# A nanobody against a helix-turn-helix domain from Filimonas zeae

The target is a Cro/C1-type helix-turn-helix DNA-binding domain-containing protein from *Filimonas zeae*, possibly just one domain of it. The site spans several helices and neighbouring loops. All structures and binding outcomes here come from prediction, and none has been measured.

Target sequence: MITEPPFSTAKKLIDSGHIQNIKDLLDTVPKTRLARAMKTAPERFNKLIENPPLFTFEDAYKIADLIGVDERTLVLIIHEEKVRQQQFKEKAQKTKTKK

Starting nanobody: QVQLVESGGGLVQAGGSLRLSCAASGFTLSTAAMHWYRQAPGKEREWVAAIRRTDGITHYADSVKGRFTISRDNAKNTVYLQMNSLKPEDTAVYYCNVIDYPDSGEDEDYWGQGTQVTVSA

Here is the predicted structure of the unmutated complex.
Amino acid sequence: MITEPPFSTAKKLIDSGHIQNIKDLLDTVPKTRLARAMKTAPERFNKLIENPPLFTFEDAYKIADLIGVDERTLVLIIHEEKVRQQQFKEKAQKTKTKK
Amino acid sequence: QVQLVESGGGLVQAGGSLRLSCAASGFTLSTAAMHWYRQAPGKEREWVAAIRRTDGITHYADSVKGRFTISRDNAKNTVYLQMNSLKPEDTAVYYCNVIDYPDSGEDEDYWGQGTQVTVSA
């Protein structure tokens, strides 16, 4: 567990329900710092962010351990990012097909 | 280069108000996440408030909720912390923190030098 900002800030915001998806997490923890702490190549981490179903349970557990939060909560945060991205794609498609 | 300059600190009586500013240069705040932190002598740095980069949604620590307001002026490239109903326990050095998140570059974590806020009883 990393006890310094921004990781300690992320823990507080997750515990309070203010971070509910990966987009919100990355507003608190820089993408590059998170990828380095996970020991994951930046290009791989970018692919995970762009396509949340590609996150493995091992990826989720690493992030949960780094931040010091429950593993199930982190899995839910990844799931909610998938949901957020799907809703965005559906809105874009509906806008594109309406006159 | 990238610089963050806090201002607006000072000495104020309990119940008073101060408005802190964090002026940024060398990057554009509209693509950055912004936080305020504070550190009292002998204590760990404490998160105070956040404003999300894209939708501007704000979050606050419980100790300041309802009293402090974070805001952003993208035209002035500045973030603010309006502090009302100040208490002696709000005494600290206040820091702004910016996470600049470019598409392909290394994101960077910037900190200002801090501004002292002292609240007398």

Numbering runs sequentially along each chain rather than following an antibody scheme. At the start, the nanobody's framework meets target Pro5, Thr9 and Leu13. CDR1 and CDR2 cover target His18 and the stretch from Lys23 to Thr28, while CDR3 reaches from Leu26 to Arg33. Every replacement is in the binder and is made on the baseline, the best design so far.

## The centre of the site

In trial 1, His59 to Tyr with Ile99 to Trp is predicted to make the nanobody a looser binder than the baseline. His59 hydrogen-bonds to target His18, and Ile99 rests against target Thr28 and Pro30. The larger rings may not fit, but the variant cannot be placed reliably, so its contacts are unknown.

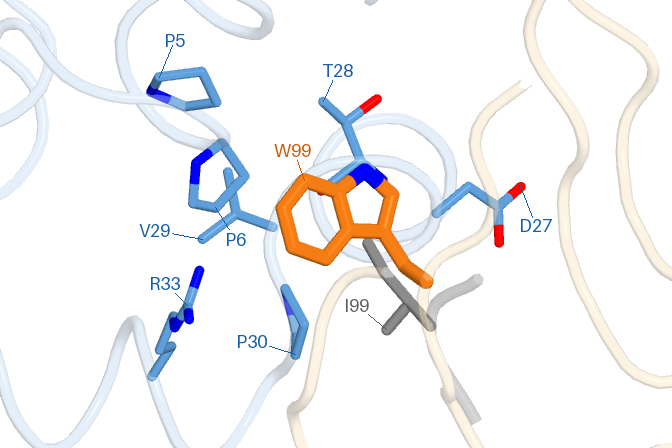
Ile99 to Trp near target Thr28 and Pro30, with the old side chain gray, the new one orange and target residues blue. In every panel, a dashed line is a polar contact in that particular model; a bond that most other predictions lack is treated as absent in the text.

In trial 2, predicted affinity following Arg52 to Ile, Ile99 to Gly, Asp107 to Glu and Asp109 to Asn turns out lower. Again no dependable binding mode emerges. The replacements remove the charges that pair with target Asp24 and Arg33, strip the side chain from beside Pro30, and lengthen the acid that bonds to Thr32. Any of these could matter.

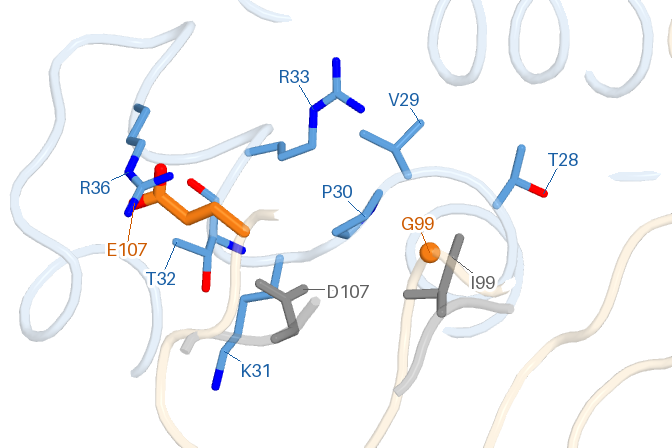
Asp107 to Glu and Ile99 to Gly, overlaid on the earlier design's pose, near target Pro30, Lys31 and Thr32.

In trial 3, Arg52 to Phe with Asp109 to Glu boosts predicted affinity, and both enter the baseline. Phe52 gives up arginine's salt bridge to target Asp24 but lies against Leu13, Asp24 and Asp27. Glu109 keeps the contact with target Pro30 and the salt bridge to Arg33. Broad ring contact may be worth more than an exposed ion pair, although the two replacements cannot be separated.

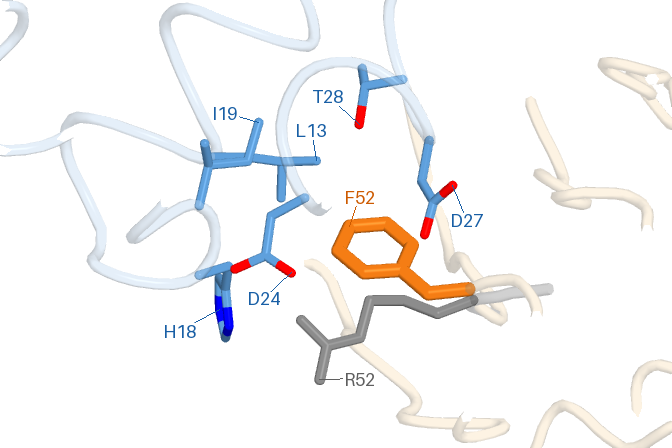
Arg52 to Phe beside target Leu13, Asp24 and Asp27.

In trial 4, introducing Phe52 to Ile and Asp107 to Asn brings a predicted impairment of binding. Ile52 only grazes target Asp27. Asn107 bonds to the target backbone at Leu26 and Lys31 but loses aspartate's hydrogen bonds to Thr32. Both the ring's coverage and that polar anchor may be missed.

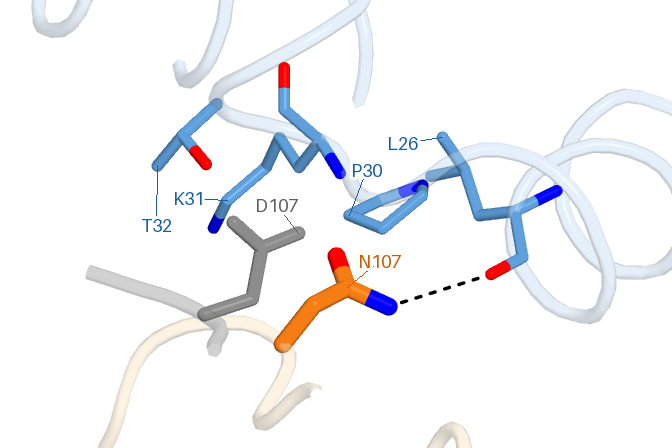
Asp107 to Asn among target Leu26, Pro30, Lys31 and Thr32.

## The rim of the interface

In trial 5, the variant with Thr54 to Ser, Ile57 to Ser, Gly105 to Asp and Glu106 to Asp is predicted to bind better and becomes the baseline. Ser54 sits closer against target Lys23, while position 57 remains off the interface. Asp105 gains a hydrogen bond to target Asn46, despite nearing the like charge of Glu50, and Asp106 trades contact with Thr32 for a light touch on Lys31.

Binder Tyr101 and Ser104 also gain hydrogen bonds to target Lys31, although Asp107 stops leaning on it. A better-seated CDR3 is a plausible explanation.

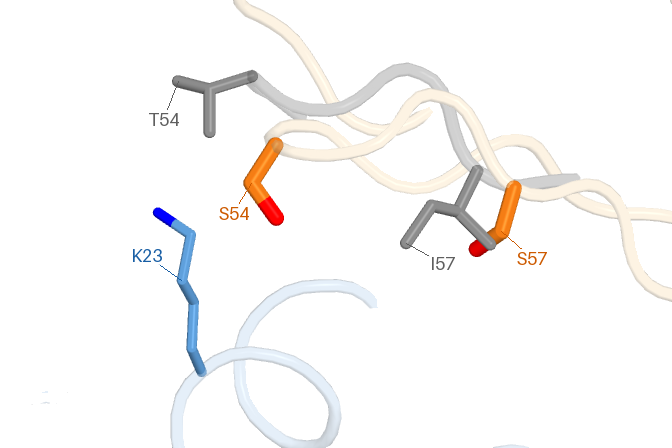
Thr54 to Ser and Ile57 to Ser, shown with target Lys23.

In trial 6, Met34 to Thr, Asp55 to Asn and Asp100 to Tyr are expected to make the nanobody a tighter binder, and all are carried forward. None of these positions holds a contact with the target before or after. Elsewhere, binder Arg53 settles against target Lys23, and Asp107 returns to target Lys31. The effect may be indirect, through loop shape or reduced negative charge.

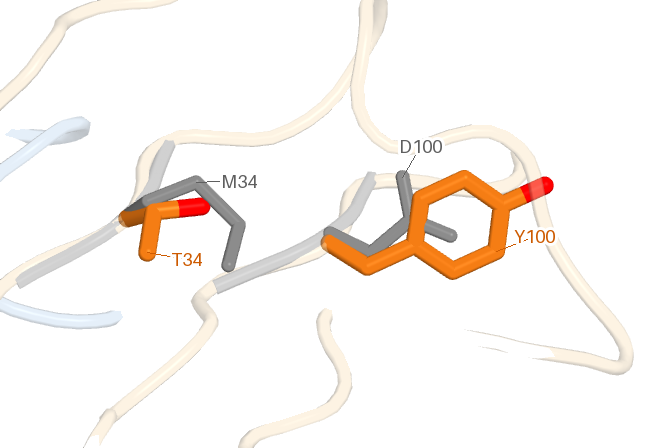
Met34 to Thr and Asp100 to Tyr, with no target residue near enough to draw.

## The surface from target Asp24 to Arg33

In trial 7, predicted affinity following Phe52 to Asn, Ser104 to Ala, Asp106 to Ile and Glu109 to Ala turns out much lower. Asn52 only brushes target Asp24 and Asp27, Ala109 cannot pair with Arg33, and binder Arg53 loses part of its hold. Ala104 keeps its backbone bond to target Lys31, and Ile106 gives up only a faint contact, so positions 52 and 109 are the likelier causes.

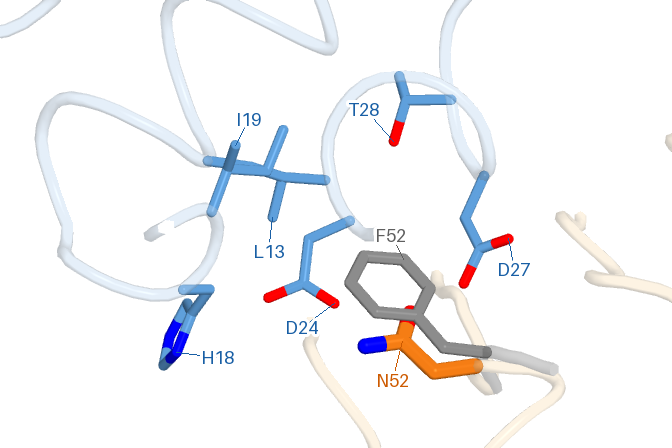
Phe52 to Asn beside target Asp24 and Asp27.

In trial 8, Phe52 to Asp, Arg53 to Lys, Tyr101 to Val and Asp107 to Gln severely compromise predicted affinity. Asp52 bonds to target His18 instead of covering Asp24 and Asp27. Lys53 preserves the salt bridge to target Asp27 but brings its charge near Lys23. Val101 loses tyrosine's contacts with target Leu26 and Lys31. Gln107 bonds to their backbone but, like asparagine earlier, abandons Thr32.

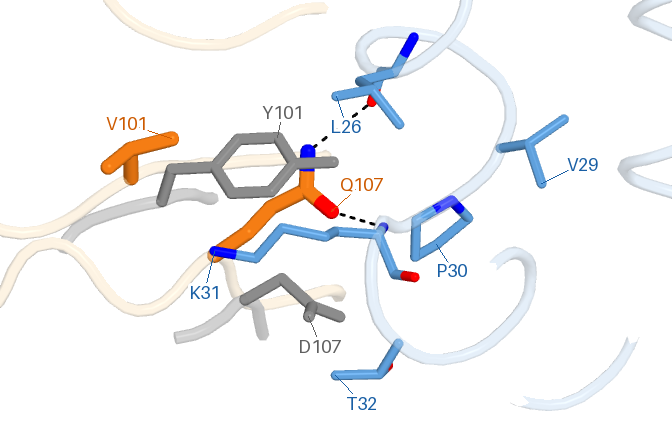
Asp107 to Gln and Tyr101 to Val near target Leu26, Lys31 and Thr32.

In trial 9, with Ile99 to Arg, Asp107 to Lys and Glu109 to Tyr, the predicted verdict is a large impairment. Arg99 adds hydrogen bonds to the target backbone at Leu26 and Thr28, but Lys107 disengages and the binder shifts. Tyr109 touches target Pro6, Pro30 and Arg33 without a salt bridge. Exchanging two acids for a base and a ring probably suits the target's basic Lys31 and Arg33 poorly.

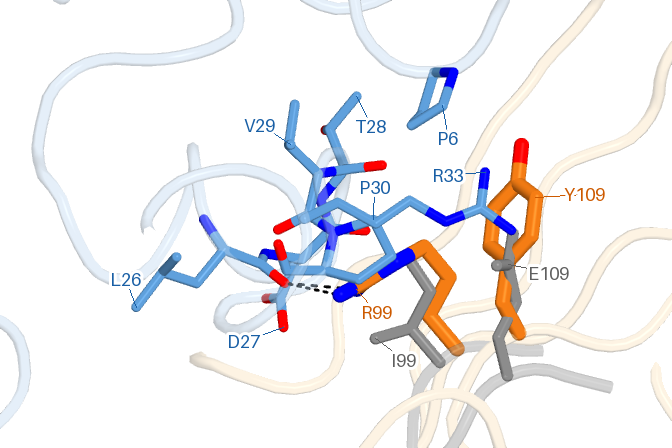
Ile99 to Arg and Glu109 to Tyr near target Pro6, Thr28, Pro30 and Arg33.

In trial 10, the variant with Thr34 to Ser, Phe52 to Arg, Ser54 to Asp and Glu109 to Thr is predicted to bind far worse than the baseline. Position 34 stays off the interface. Arg52 forms salt bridges with target Asp24 and Asp27, and Asp54 forms one with Lys23. However, Thr109 loses target Arg33, and binder Arg53 now faces Lys23 as a like charge. The new ion pairs apparently do not repay these losses and that of the ring.

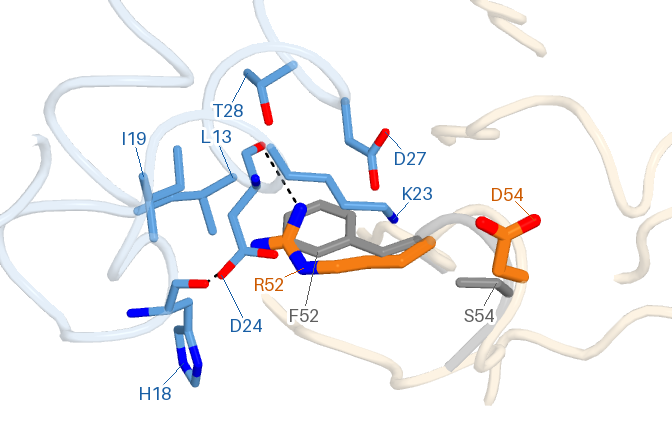
Phe52 to Arg and Ser54 to Asp beside target Lys23, Asp24 and Asp27.

In trial 11, Ile99 to Gln with Asp106 to Glu is expected to make the nanobody a much looser binder. Gln99 stays against target Pro30 but swaps nonpolar contact with Thr28 for a bond to its backbone. Binder Tyr101 loses its hydrogen bond to target Lys31. Position 106 is marginal in either form, which suggests, without proving, that the isoleucine matters more.

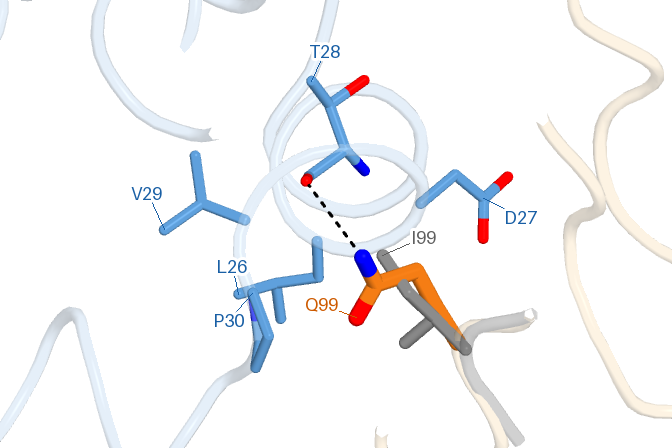
Ile99 to Gln beside target Thr28 and Pro30.

In trial 12, predicted affinity following Ala33 to Asn, Phe52 to Arg, Tyr100 to Asp and Glu109 to Asp turns out much lower. The last three restore starting residues. Binder Ala33 sits against target Asp27, where asparagine may be too large, but the modelled complex is too uncertain to tell.

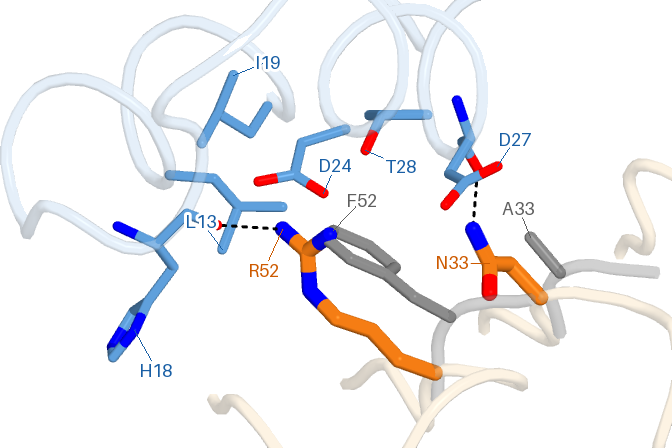
Phe52 to Arg and Ala33 to Asn near target Asp24, Asp27 and Thr28.

In trial 13, Phe52 to Leu, Asp107 to Gly and Glu109 to Thr sharply compromise predicted affinity. Leu52 merely skims target Asp27 and Thr28, suggesting that hydrophobicity alone cannot stand in for the ring. Gly107 leaves the target, and Thr109 again loses Arg33. Binder Asp105 and Asp106 pick up target Lys31 and Thr32, apparently without making up the difference.

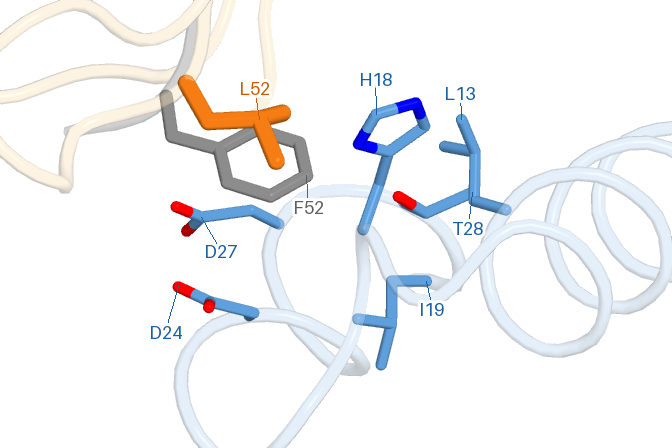
Phe52 to Leu near target Asp24, Asp27 and Thr28.

## CDR3 around target Pro30 and Lys31

In trial 14, introducing Tyr101 to Thr and Ser104 to His gives a predicted impairment. Thr101 still touches target Leu26 and Lys31 but keeps only the hydrogen bond to Leu26. His104 loses its backbone bond to target Lys31 and just reaches Glu50. Binder Asp105 gains a bond to Lys31, but perhaps too little to replace those lost.

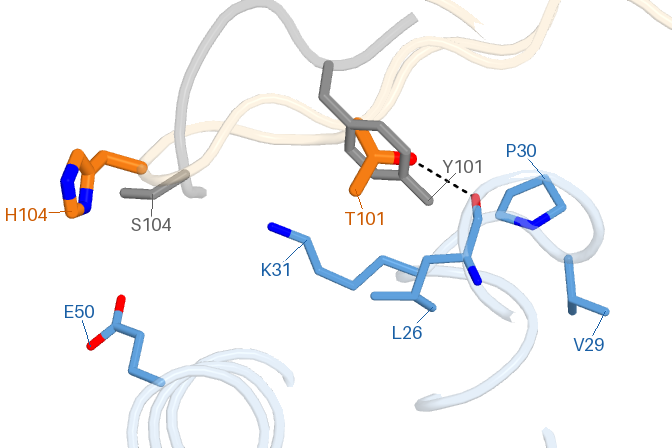
Tyr101 to Thr and Ser104 to His near target Leu26, Lys31 and Glu50.

In trial 15, the variant with Ile99 to Glu and Ser104 to Val is expected to bind far worse. Glu99 keeps the contacts with target Thr28 and Pro30 but also meets the acidic Asp27, a potentially costly place for a carboxylate. Val104 touches target Asn46, and both it and Tyr101 lose their bonds to Lys31. Binder Asp107 leaves target Pro30 and pairs with Arg36, suggesting a rearranged loop.

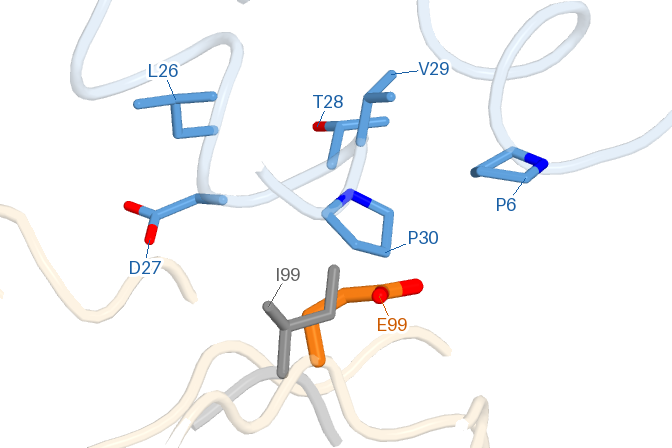
Ile99 to Glu beside target Asp27, Thr28 and Pro30.

## The CDR1 and CDR2 histidines

In trial 16, Ala33 to His, His35 to Ser and His59 to Leu are predicted to make the nanobody a much looser binder. In the baseline, His35 bonds to the backbone of target Asp27 and His59 to target His18. Leucine cannot make that bond, serine may fall short, and His33 may crowd target Asp27. Without a trustworthy placement, these remain guesses.

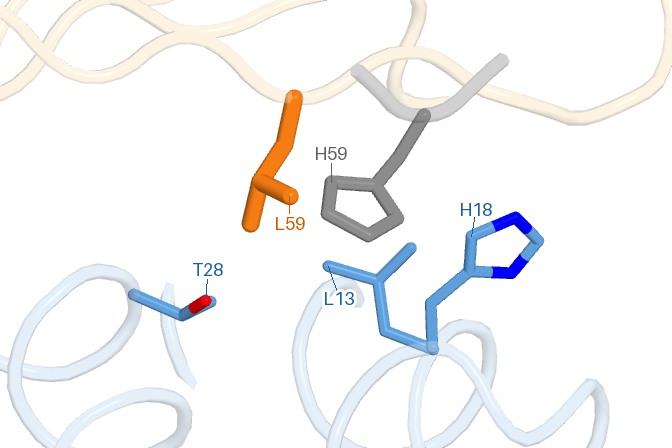
His59 to Leu near target Leu13, His18 and Thr28.

## The whole interface

The best design is the one from trial 6, carrying the replacements of trials 3, 5 and 6. It is predicted to bind far better than the start, and its interface is modelled with confidence.

Final nanobody: QVQLVESGGGLVQAGGSLRLSCAASGFTLSTAATHWYRQAPGKEREWVAAIFRSNGSTHYADSVKGRFTISRDNAKNTVYLQMNSLKPEDTAVYYCNVIYYPDSDDDEEYWGQGTQVTVSA

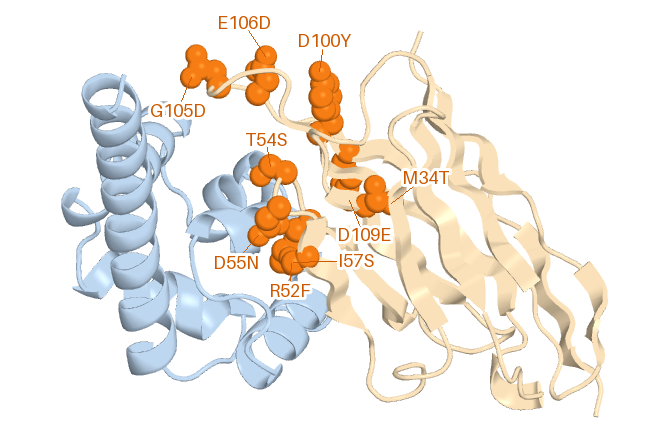
The final complex, with the target pale blue, the binder pale orange and side chains that differ from the start as orange spheres.

Because replacements always came in groups, the preferences at single positions are inferences. Around target Asp24 and Asp27, the predictions favor an aromatic ring at binder position 52, a small Ala33, His35 for a backbone hydrogen bond and Arg53 for a salt bridge. Binder His59 holds target His18, while framework Tyr37 and Trp47, never varied, cover target Pro5, Thr9 and Leu13.

In CDR3, they favor nonpolar Ile99 against target Thr28 and Pro30, Tyr101 and Ser104 bonding to the target backbone around Lys31, and Asp105 reaching target Asn46. They also favor a short acid at 107 for target Thr32 and an acid at 109 for target Arg33.

The predictions argue against aliphatic or polar substitutes for Phe52, polar or very bulky residues at 99, smaller residues at 101, and removing either acid at 107 or 109. New hydrogen bonds and salt bridges appear to be a poor trade when they cost these contacts.